# Fitting a helical minibinder to a Verrucomicrobiota protein

A phenylalanine near the end of the target, the Verruc_Plancto-restricted protein of a Verrucomicrobiota bacterium, gathered side chains from two helices of a 70-residue minibinder. All structures and binding outcomes here are predictions, with no affinity measurements behind them.

Target sequence: MPDEKFTTAVENIIARDQRYHPDSYDFVQSALIYTQEKIKQTRGKIGHVSGQELLEGIKEYALNEFASMATMVFAEWGITRCEDFAEIVFNMVEEGMLSKTDQDSKEDFRKGFDFYEAFTKPFLPPSKR

Starting binder: MTEQEKIILYKRASLTVSKWIKNPEVLKKLLKEFIEWGKEQIEENPDSEEFVKEMKEYIARYEKLIEELN

A model of the two together, with the target as the first chain:
Amino acid sequence: MPDEKFTTAVENIIARDQRYHPDSYDFVQSALIYTQEKIKQTRGKIGHVSGQELLEGIKEYALNEFASMATMVFAEWGITRCEDFAEIVFNMVEEGMLSKTDQDSKEDFRKGFDFYEAFTKPFLPPSKR
Amino acid sequence: MTEQEKIILYKRASLTVSKWIKNPEVLKKLLKEFIEWGKEQIEENPDSEEFVKEMKEYIARYEKLIEELN
Repeated sequence: MPDEKFTTAVENIIARDQRYHPDSYDFVQSALIYTQEKIKQTRGKIGHVSGQELLEGIKEYALNEFASMATMVFAEWGITRCEDFAEIVFNMVEEGMLSKTDQDSKEDFRKGFDFYEAFTKPFLPPSKR
Repeated sequence: MTEQEKIILYKRASLTVSKWIKNPEVLKKLLKEFIEWGKEQIEENPDSEEFVKEMKEYIARYEKLIEELN
């Protein structure tokens, strides 16, 4: 039943915003869970994950799941820069799938990582970096 | 990132990309792009025989996955 509630929520989002493939919402939720587990290990308890913490967790999780293919996977989902993750996150907040604080904003994601630097450059031979 | 870290990430990616990409035509496209990228990395990275060996093994795995999707 949790999967059906999640699927329904994503369908509601897609009905009003078609920029991003439905699987991108599953990905961001999984990346958030990954990030929460890392923060729990560091802090000893779970707490609110900032936009910057989530972006770092997304970067790490994407490297684990896709390696150098991450940019191509994200492009298939309509995601070409970190601001797109903000749009996805705030769609999920609007649908009640996530919560945010008053200090959270889409602008936090403008300072995010560059996809080439995160996913392409580390896999280049040393002479090409 | 060390050569061993790159190898670990490639091994994981070969196991996980199909978890996220369900459309077989999109998956084949991504695997073909990765294969071509991997071949370029072999050509451009003469410093690690272990990286080259592991990359070739995972390119072969991706080629097999493409064949299975046909």

That residue, target Phe123, met binder Met1, Lys6, Leu9 and Trp37. Elsewhere, binder Trp20 lay in a pocket lined by target Phe27, Phe66 and Trp77, while the binder's second helix crossed target Met69, Met72 and Val73. Each design was built from and compared with the best so far, called the reference.

## 1. Positions 13, 20, 30 and 41

The binder received lysine in place of Ala13, tyrosine for Trp20, methionine for Leu30 and tyrosine for Gln41. On the target, Ala13 had touched Phe66, Trp20 the aromatic pocket, and Leu30 Met72 and Val73; Gln41 had grazed Phe123.

The design ranked far lower. It could not be placed reliably on the target, so no contacts explained the loss.

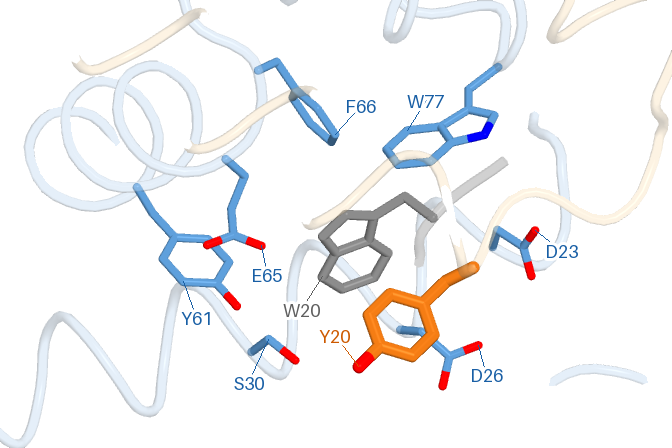
Tyrosine (orange) in place of Trp20 (gray), overlaid on the earlier pose near target Glu65, Phe66 and Trp77 (blue). Dashes in these pictures mark polar contacts in a single prediction; some don't hold up in repeat predictions, and the text doesn't count them.

## 2. Positions 12, 20 and 45

Histidine replaced Arg12, tyrosine Trp20, and phenylalanine Asn45. In helix 1, Arg12 had touched target Asn64 and Trp20 had hydrogen-bonded to target Glu65; loop residue Asn45 had lacked a lasting partner.

The combination was predicted to boost binding greatly and became the reference. His12 hydrogen-bonded to target Glu65, Tyr20 to target Ser30 and Tyr61, and Phe45 reached target Pro125. This comparison could not divide the credit.

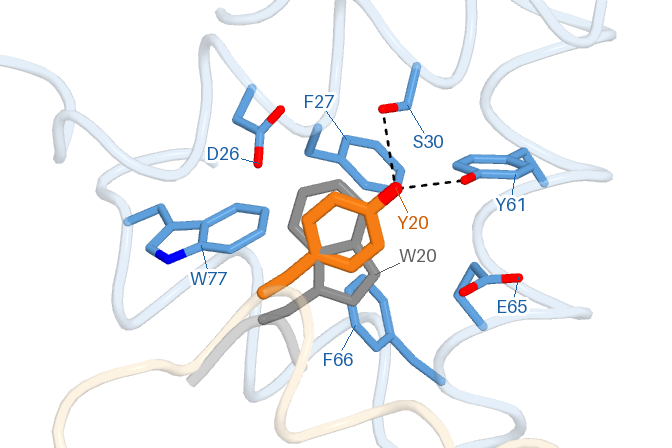
Tyrosine in place of Trp20, among target Phe27, Ser30, Tyr61 and Trp77.

## 3. Position 20

Phenylalanine in place of Tyr20 removed the hydroxyl that had bonded to target Ser30 and Tyr61.

The change was predicted to be tolerated, and the reference stood. The ring kept its neighbors without those bonds, suggesting that aromatic packing mattered more than the hydroxyl.

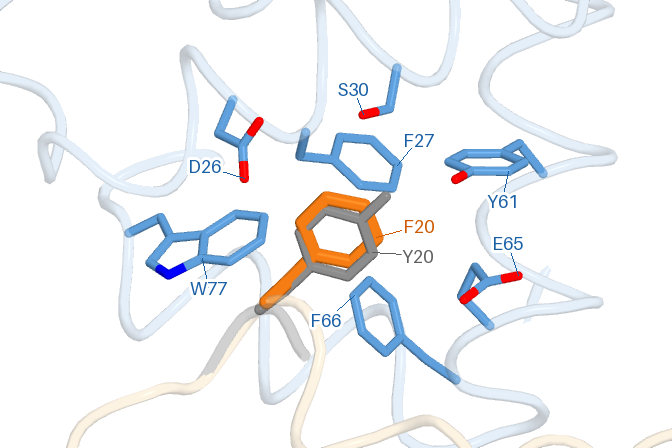
Phenylalanine in place of Tyr20, near target Ser30, Tyr61 and Phe66.

## 4. Positions 17, 33, 34 and 62

Leucine replaced Val17, arginine Glu33, tyrosine Phe34, and tryptophan Tyr62. Val17 had touched target Phe66, Glu33 had skimmed target Met72, and both rings had met target Met69.

The set was expected to reduce affinity sharply. Tyr34 gained a hydrogen bond to target Ser68 and Leu17 reached target Met69, but Trp62 disengaged and binder Tyr20 lost target Asp26 and Ser30. The added bulk may have shifted the binder.

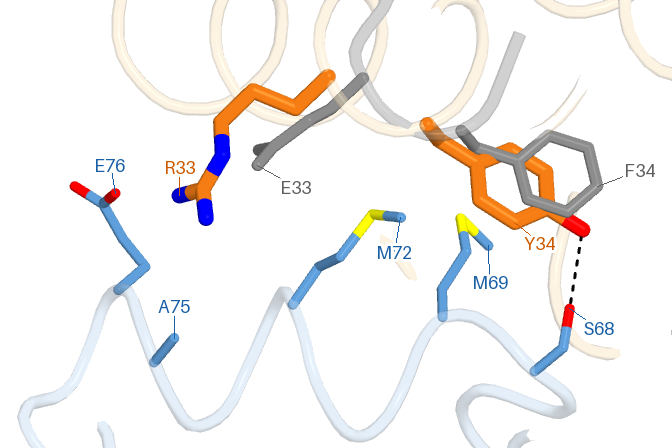
Tyrosine and arginine in place of Phe34 and Glu33, near target Ser68, Met69 and Met72.

## 5. Positions 9, 10 and 48

Glutamine replaced Leu9, serine Tyr10, and valine Ser48. The first two positions, in helix 1, had touched target Phe123, with Tyr10 also hydrogen-bonding to target Ser68. Ser48 had met target Pro125.

The design ranked lower. Val48 kept its contact and Gln9 bonded to the backbone of target Leu63, but Ser10 found no partner. Target Phe123 lost much of its nonpolar cover, a plausible cost.

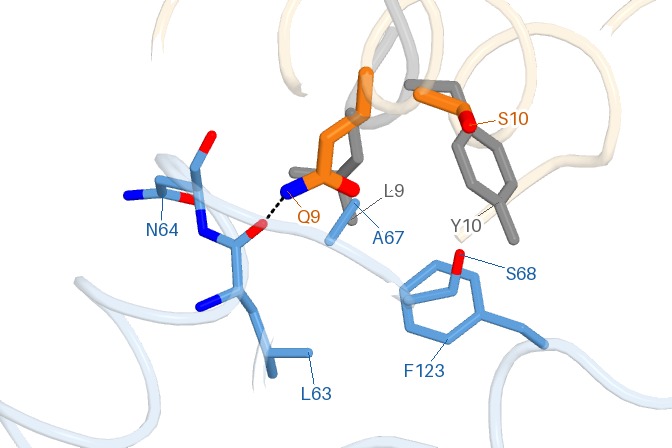
Glutamine and serine in place of Leu9 and Tyr10, near target Leu63, Ser68 and Phe123.

## 6. Position 10

Isoleucine went in place of Tyr10, which had spanned target Ala67, Ser68 and Phe123.

This was computed to be unfavorable. Ile10 retained only Phe123, and binder His12 lost its hydrogen bond to target Glu65. The shorter, branched side chain apparently could not bridge the two target segments.

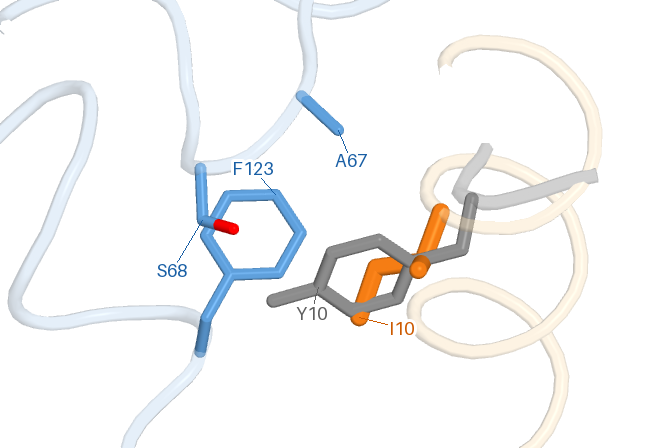
Isoleucine in place of Tyr10, beside target Ala67, Ser68 and Phe123.

## 7. Positions 13, 19, 22 and 45

The binder took serine for Ala13, isoleucine for Lys19, arginine for Lys22 and tyrosine for Phe45. Their respective target partners had been Phe66, Tyr61 and Glu65 (both marginally), Asp26 (a salt bridge) and Pro125.

The changes were predicted to diminish binding greatly. Ser13 added target Ala67, Ile19 had no lasting contact, Arg22 switched to target Asp23, and Tyr45 kept Pro125. Binder Met1 and Lys6 left target Phe123, which may have mattered, though no single change could be blamed.

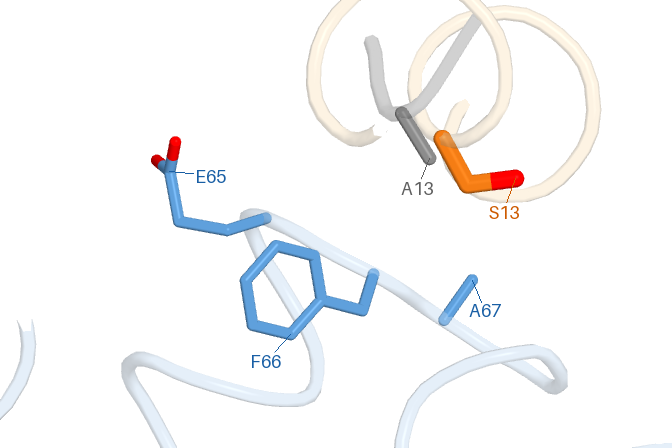
Serine in place of Ala13, beside target Glu65, Phe66 and Ala67.

## 8. Position 51

Tryptophan went in place of Phe51, a helix 3 residue resting against target Leu124 and Pro125.

The design ranked lower. Trp51 kept both neighbors and hydrogen-bonded to the backbone of target Phe123, but binder Leu9 lost that phenylalanine and binder Lys22 lost its salt bridge. Accommodating the larger ring probably disturbed distant contacts.

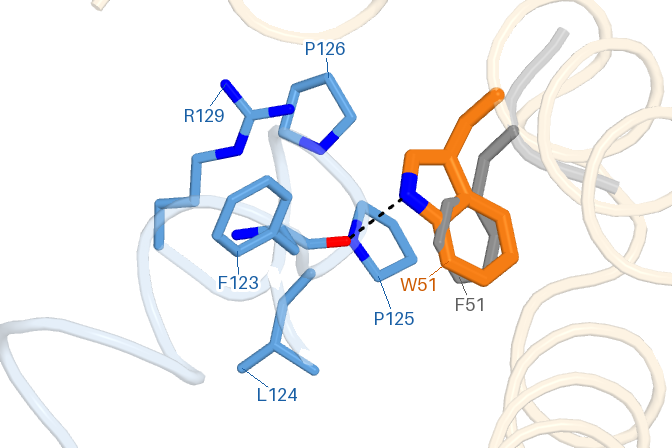
Tryptophan in place of Phe51, near target Phe123, Leu124 and Pro125.

## 9. Positions 22, 34 and 45

Glycine replaced Lys22, leucine Phe34, and methionine Phe45. The old side chains had engaged target Asp26, Met69 and Pro125, respectively.

The set was predicted to be severely damaging, and no dependable bound arrangement emerged. Removing a salt bridge and two rings while loosening a loop may have been too much at once.

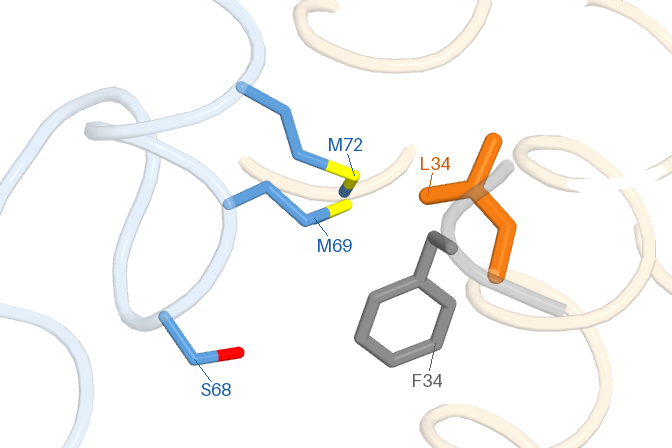
Leucine in place of Phe34, with target Ser68, Met69 and Met72.

## 10. Position 45

Tryptophan in place of Phe45 enlarged the loop side chain lying against target Pro125.

The design ranked about level and was not adopted. Trp45 also reached target Leu124 and Lys128, so extra contact at this edge seemed to be worth little.

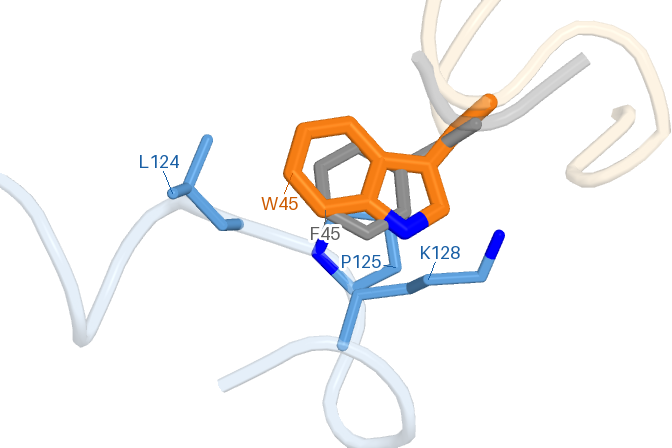
Tryptophan in place of Phe45, near target Leu124, Pro125 and Lys128.

## 11. Position 51

Histidine went in place of Phe51, the neighbor of target Leu124 and Pro125.

This was expected to reduce affinity greatly. His51 made no lasting contact, and binder Trp37 and Gln41 also lost Leu124. A smaller, more polar ring probably suited this nonpolar patch poorly. Together with design 8, this suggested that phenylalanine matched it in both size and character.

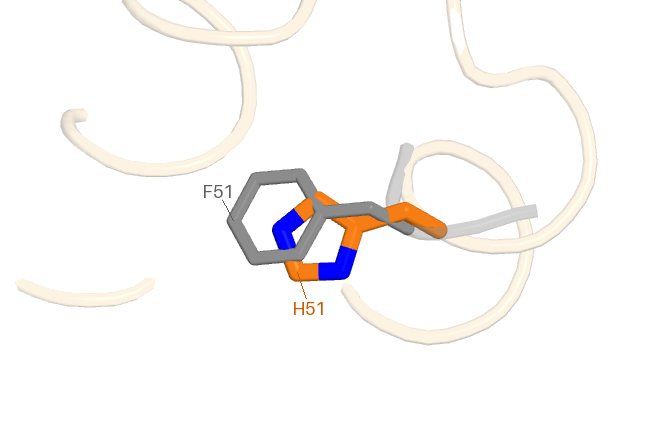
Histidine in place of Phe51, with the old binder overlaid on the new pose and no target residue near enough to draw.

## 12. Position 13

Lysine in place of Ala13 came alone this time, replacing the methyl group that had faced target Phe66.

It was computed to be unfavorable. Lys13 met target Asn64 instead, while binder Met1 and Leu9 lost target Phe123. The snug space likely could not house a long, charged side chain.

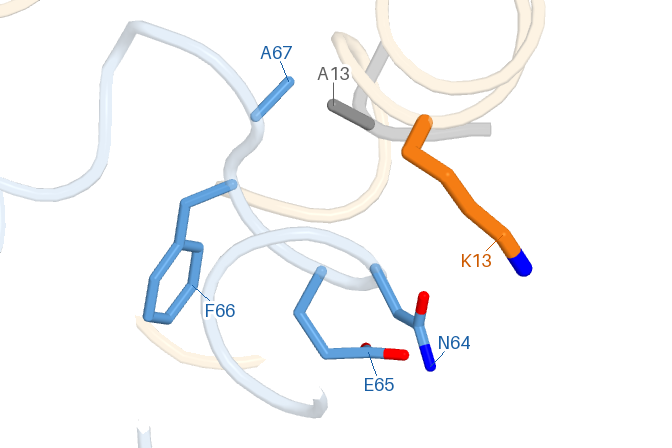
Lysine in place of Ala13, near target Asn64 and Phe66.

## 13. Position 20

Tryptophan went in place of Tyr20, which had occupied the aromatic pocket and bonded to target Ser30 and Tyr61.

The change was expected to enhance affinity, and this design became the reference. Trp20 hydrogen-bonded to target Glu65, and its broader ring probably filled the pocket better. Only His12 and Phe45 now differed from the start, implying that design 2 had owed its gain to one or both.

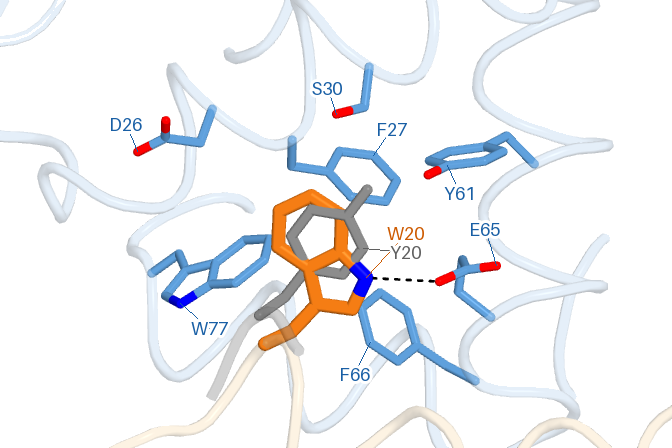
Tryptophan in place of Tyr20, among target Phe27, Glu65, Phe66 and Trp77.

## 14. Position 48

Aspartate in place of Ser48 added a negative charge to the loop beside target Pro125.

Predicted binding was essentially unchanged, and serine stayed. Asp48 kept the same contact, perhaps leaving its charge in water.

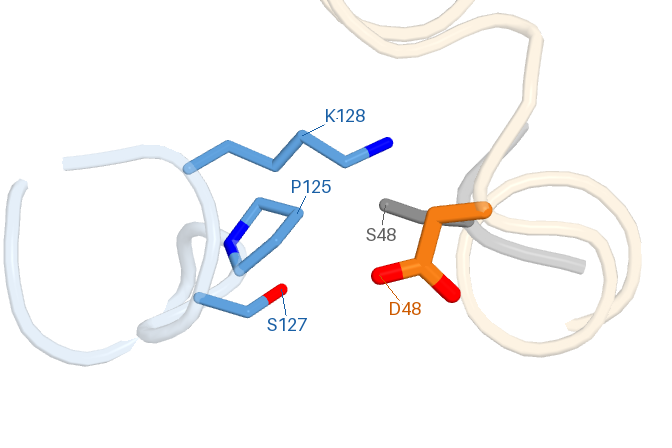
Aspartate in place of Ser48, near target Pro125, Ser127 and Lys128.

## 15. Positions 16, 41 and 45

Arginine replaced Thr16, phenylalanine Gln41, and isoleucine Phe45. Thr16 had bonded to the backbone of target Glu65, while the others had touched target Leu124 and Pro125, respectively.

The design ranked far lower. Arg16 bonded to the backbone of target Asn64 instead, Phe41 added Pro125, and Ile45 lost it. Binder Tyr10, His12 and Lys22 all lost polar interactions, perhaps because the bulkier residues unsettled the fit.

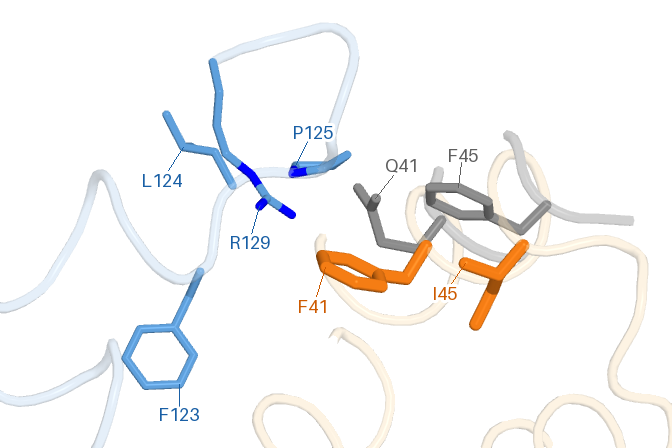
Phenylalanine and isoleucine in place of Gln41 and Phe45, near target Leu124 and Pro125, with the old binder overlaid on the new pose.

## 16. Positions 12, 16, 34 and 45

Asparagine replaced both His12 and Phe45, serine Thr16, and glutamate Phe34. His12 and Thr16 had bonded to the target backbone at Asn64 and Glu65. Phe34 had touched target Met69 and Met72, and Phe45 target Pro125.

The set was predicted to be advantageous and became the reference. Glu34 kept both methionines and hydrogen-bonded to target Ser68, as did binder Tyr58, while binder Tyr10 released that serine. Ser16 preserved its backbone bond, Asn45 kept Pro125 and bonded to target Lys128, and Asn12 only brushed Asn64. Adding polar bonds while retaining most packing may explain the gain, but no change was isolated.

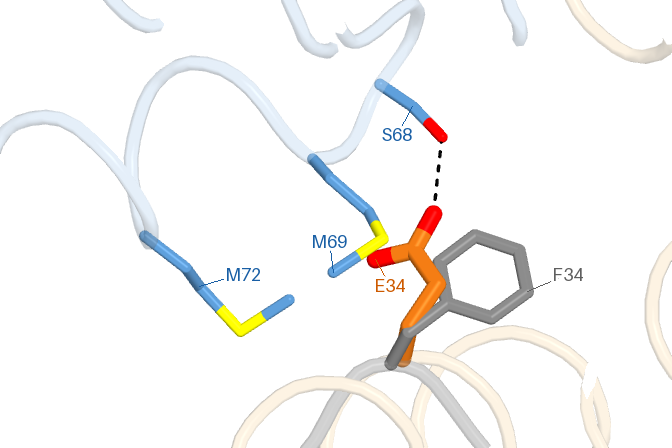
Glutamate in place of Phe34, beside target Ser68, Met69 and Met72.

## 17. Positions 30, 31, 41 and 58

Asparagine replaced Leu30, aspartate Leu31, tyrosine Gln41, and phenylalanine Tyr58. On the target, Leu30 had touched Val73 and Glu76, Leu31 Met69, and Gln41 Leu124, while Tyr58 had bonded to Ser68.

The combination was computed to be strongly unfavorable. Tyr41 bonded to the backbone of target Leu124 and Asn30 shifted to target Met69 and Met72, but Asp31 and Phe58 disengaged. Polar groups facing a greasy surface and the missing hydroxyl were both plausible costs.

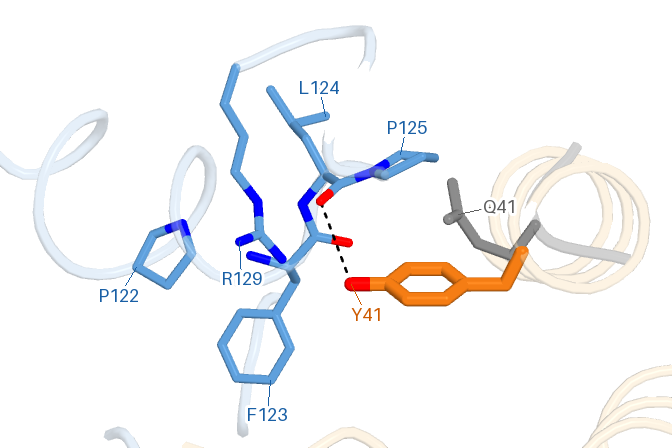
Tyrosine in place of Gln41, near target Leu124 and Pro125, with the old binder overlaid on the new pose.

## What the target wants from a binder

Design 16 was the best overall and ranked far above the start. It carried asparagine in place of Arg12, serine in place of Thr16 and glutamate in place of Phe34; positions 20 and 45 had returned to their original residues.

Final binder: MTEQEKIILYKNASLSVSKWIKNPEVLKKLLKEEIEWGKEQIEENPDSEEFVKEMKEYIARYEKLIEELN

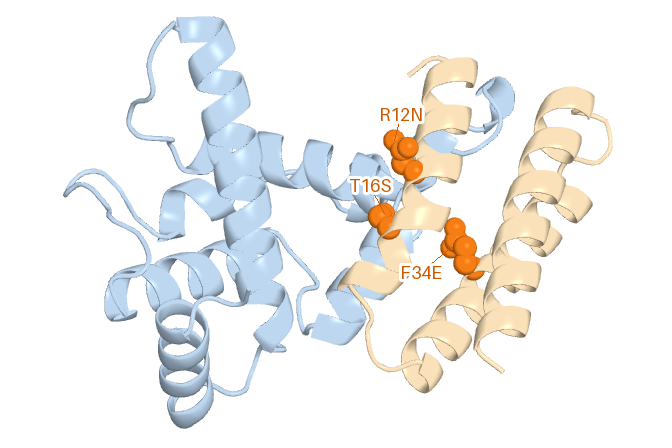
The final complex, with the target pale blue, the binder pale orange and side chains differing from the start as orange spheres.

Single changes gave the firmest lessons. The predictions favored tryptophan at binder position 20 for the aromatic pocket, a small alanine at 13 against target Phe66, a far-reaching tyrosine at 10 between target Ala67 and Phe123, and phenylalanine at 51 against target Leu124 and Pro125.

Less certainly, grouped changes favored leucine at binder position 9 near target Phe123, and at 30 and 31 near target Val73 and Met69. They also favored a small hydroxyl residue at 16 for the backbone of target Glu65, and hydrogen-bond partners at 34 and 58 for target Ser68. Binder loop positions 45 and 48 allowed some variation.

The predictions argued against lysine at 13, a shorter side chain at 10, a larger or more polar ring at 51, and uncovering target Phe123. A new hydrogen bond was no guarantee, as several designs gained one, lost contacts elsewhere and ranked lower.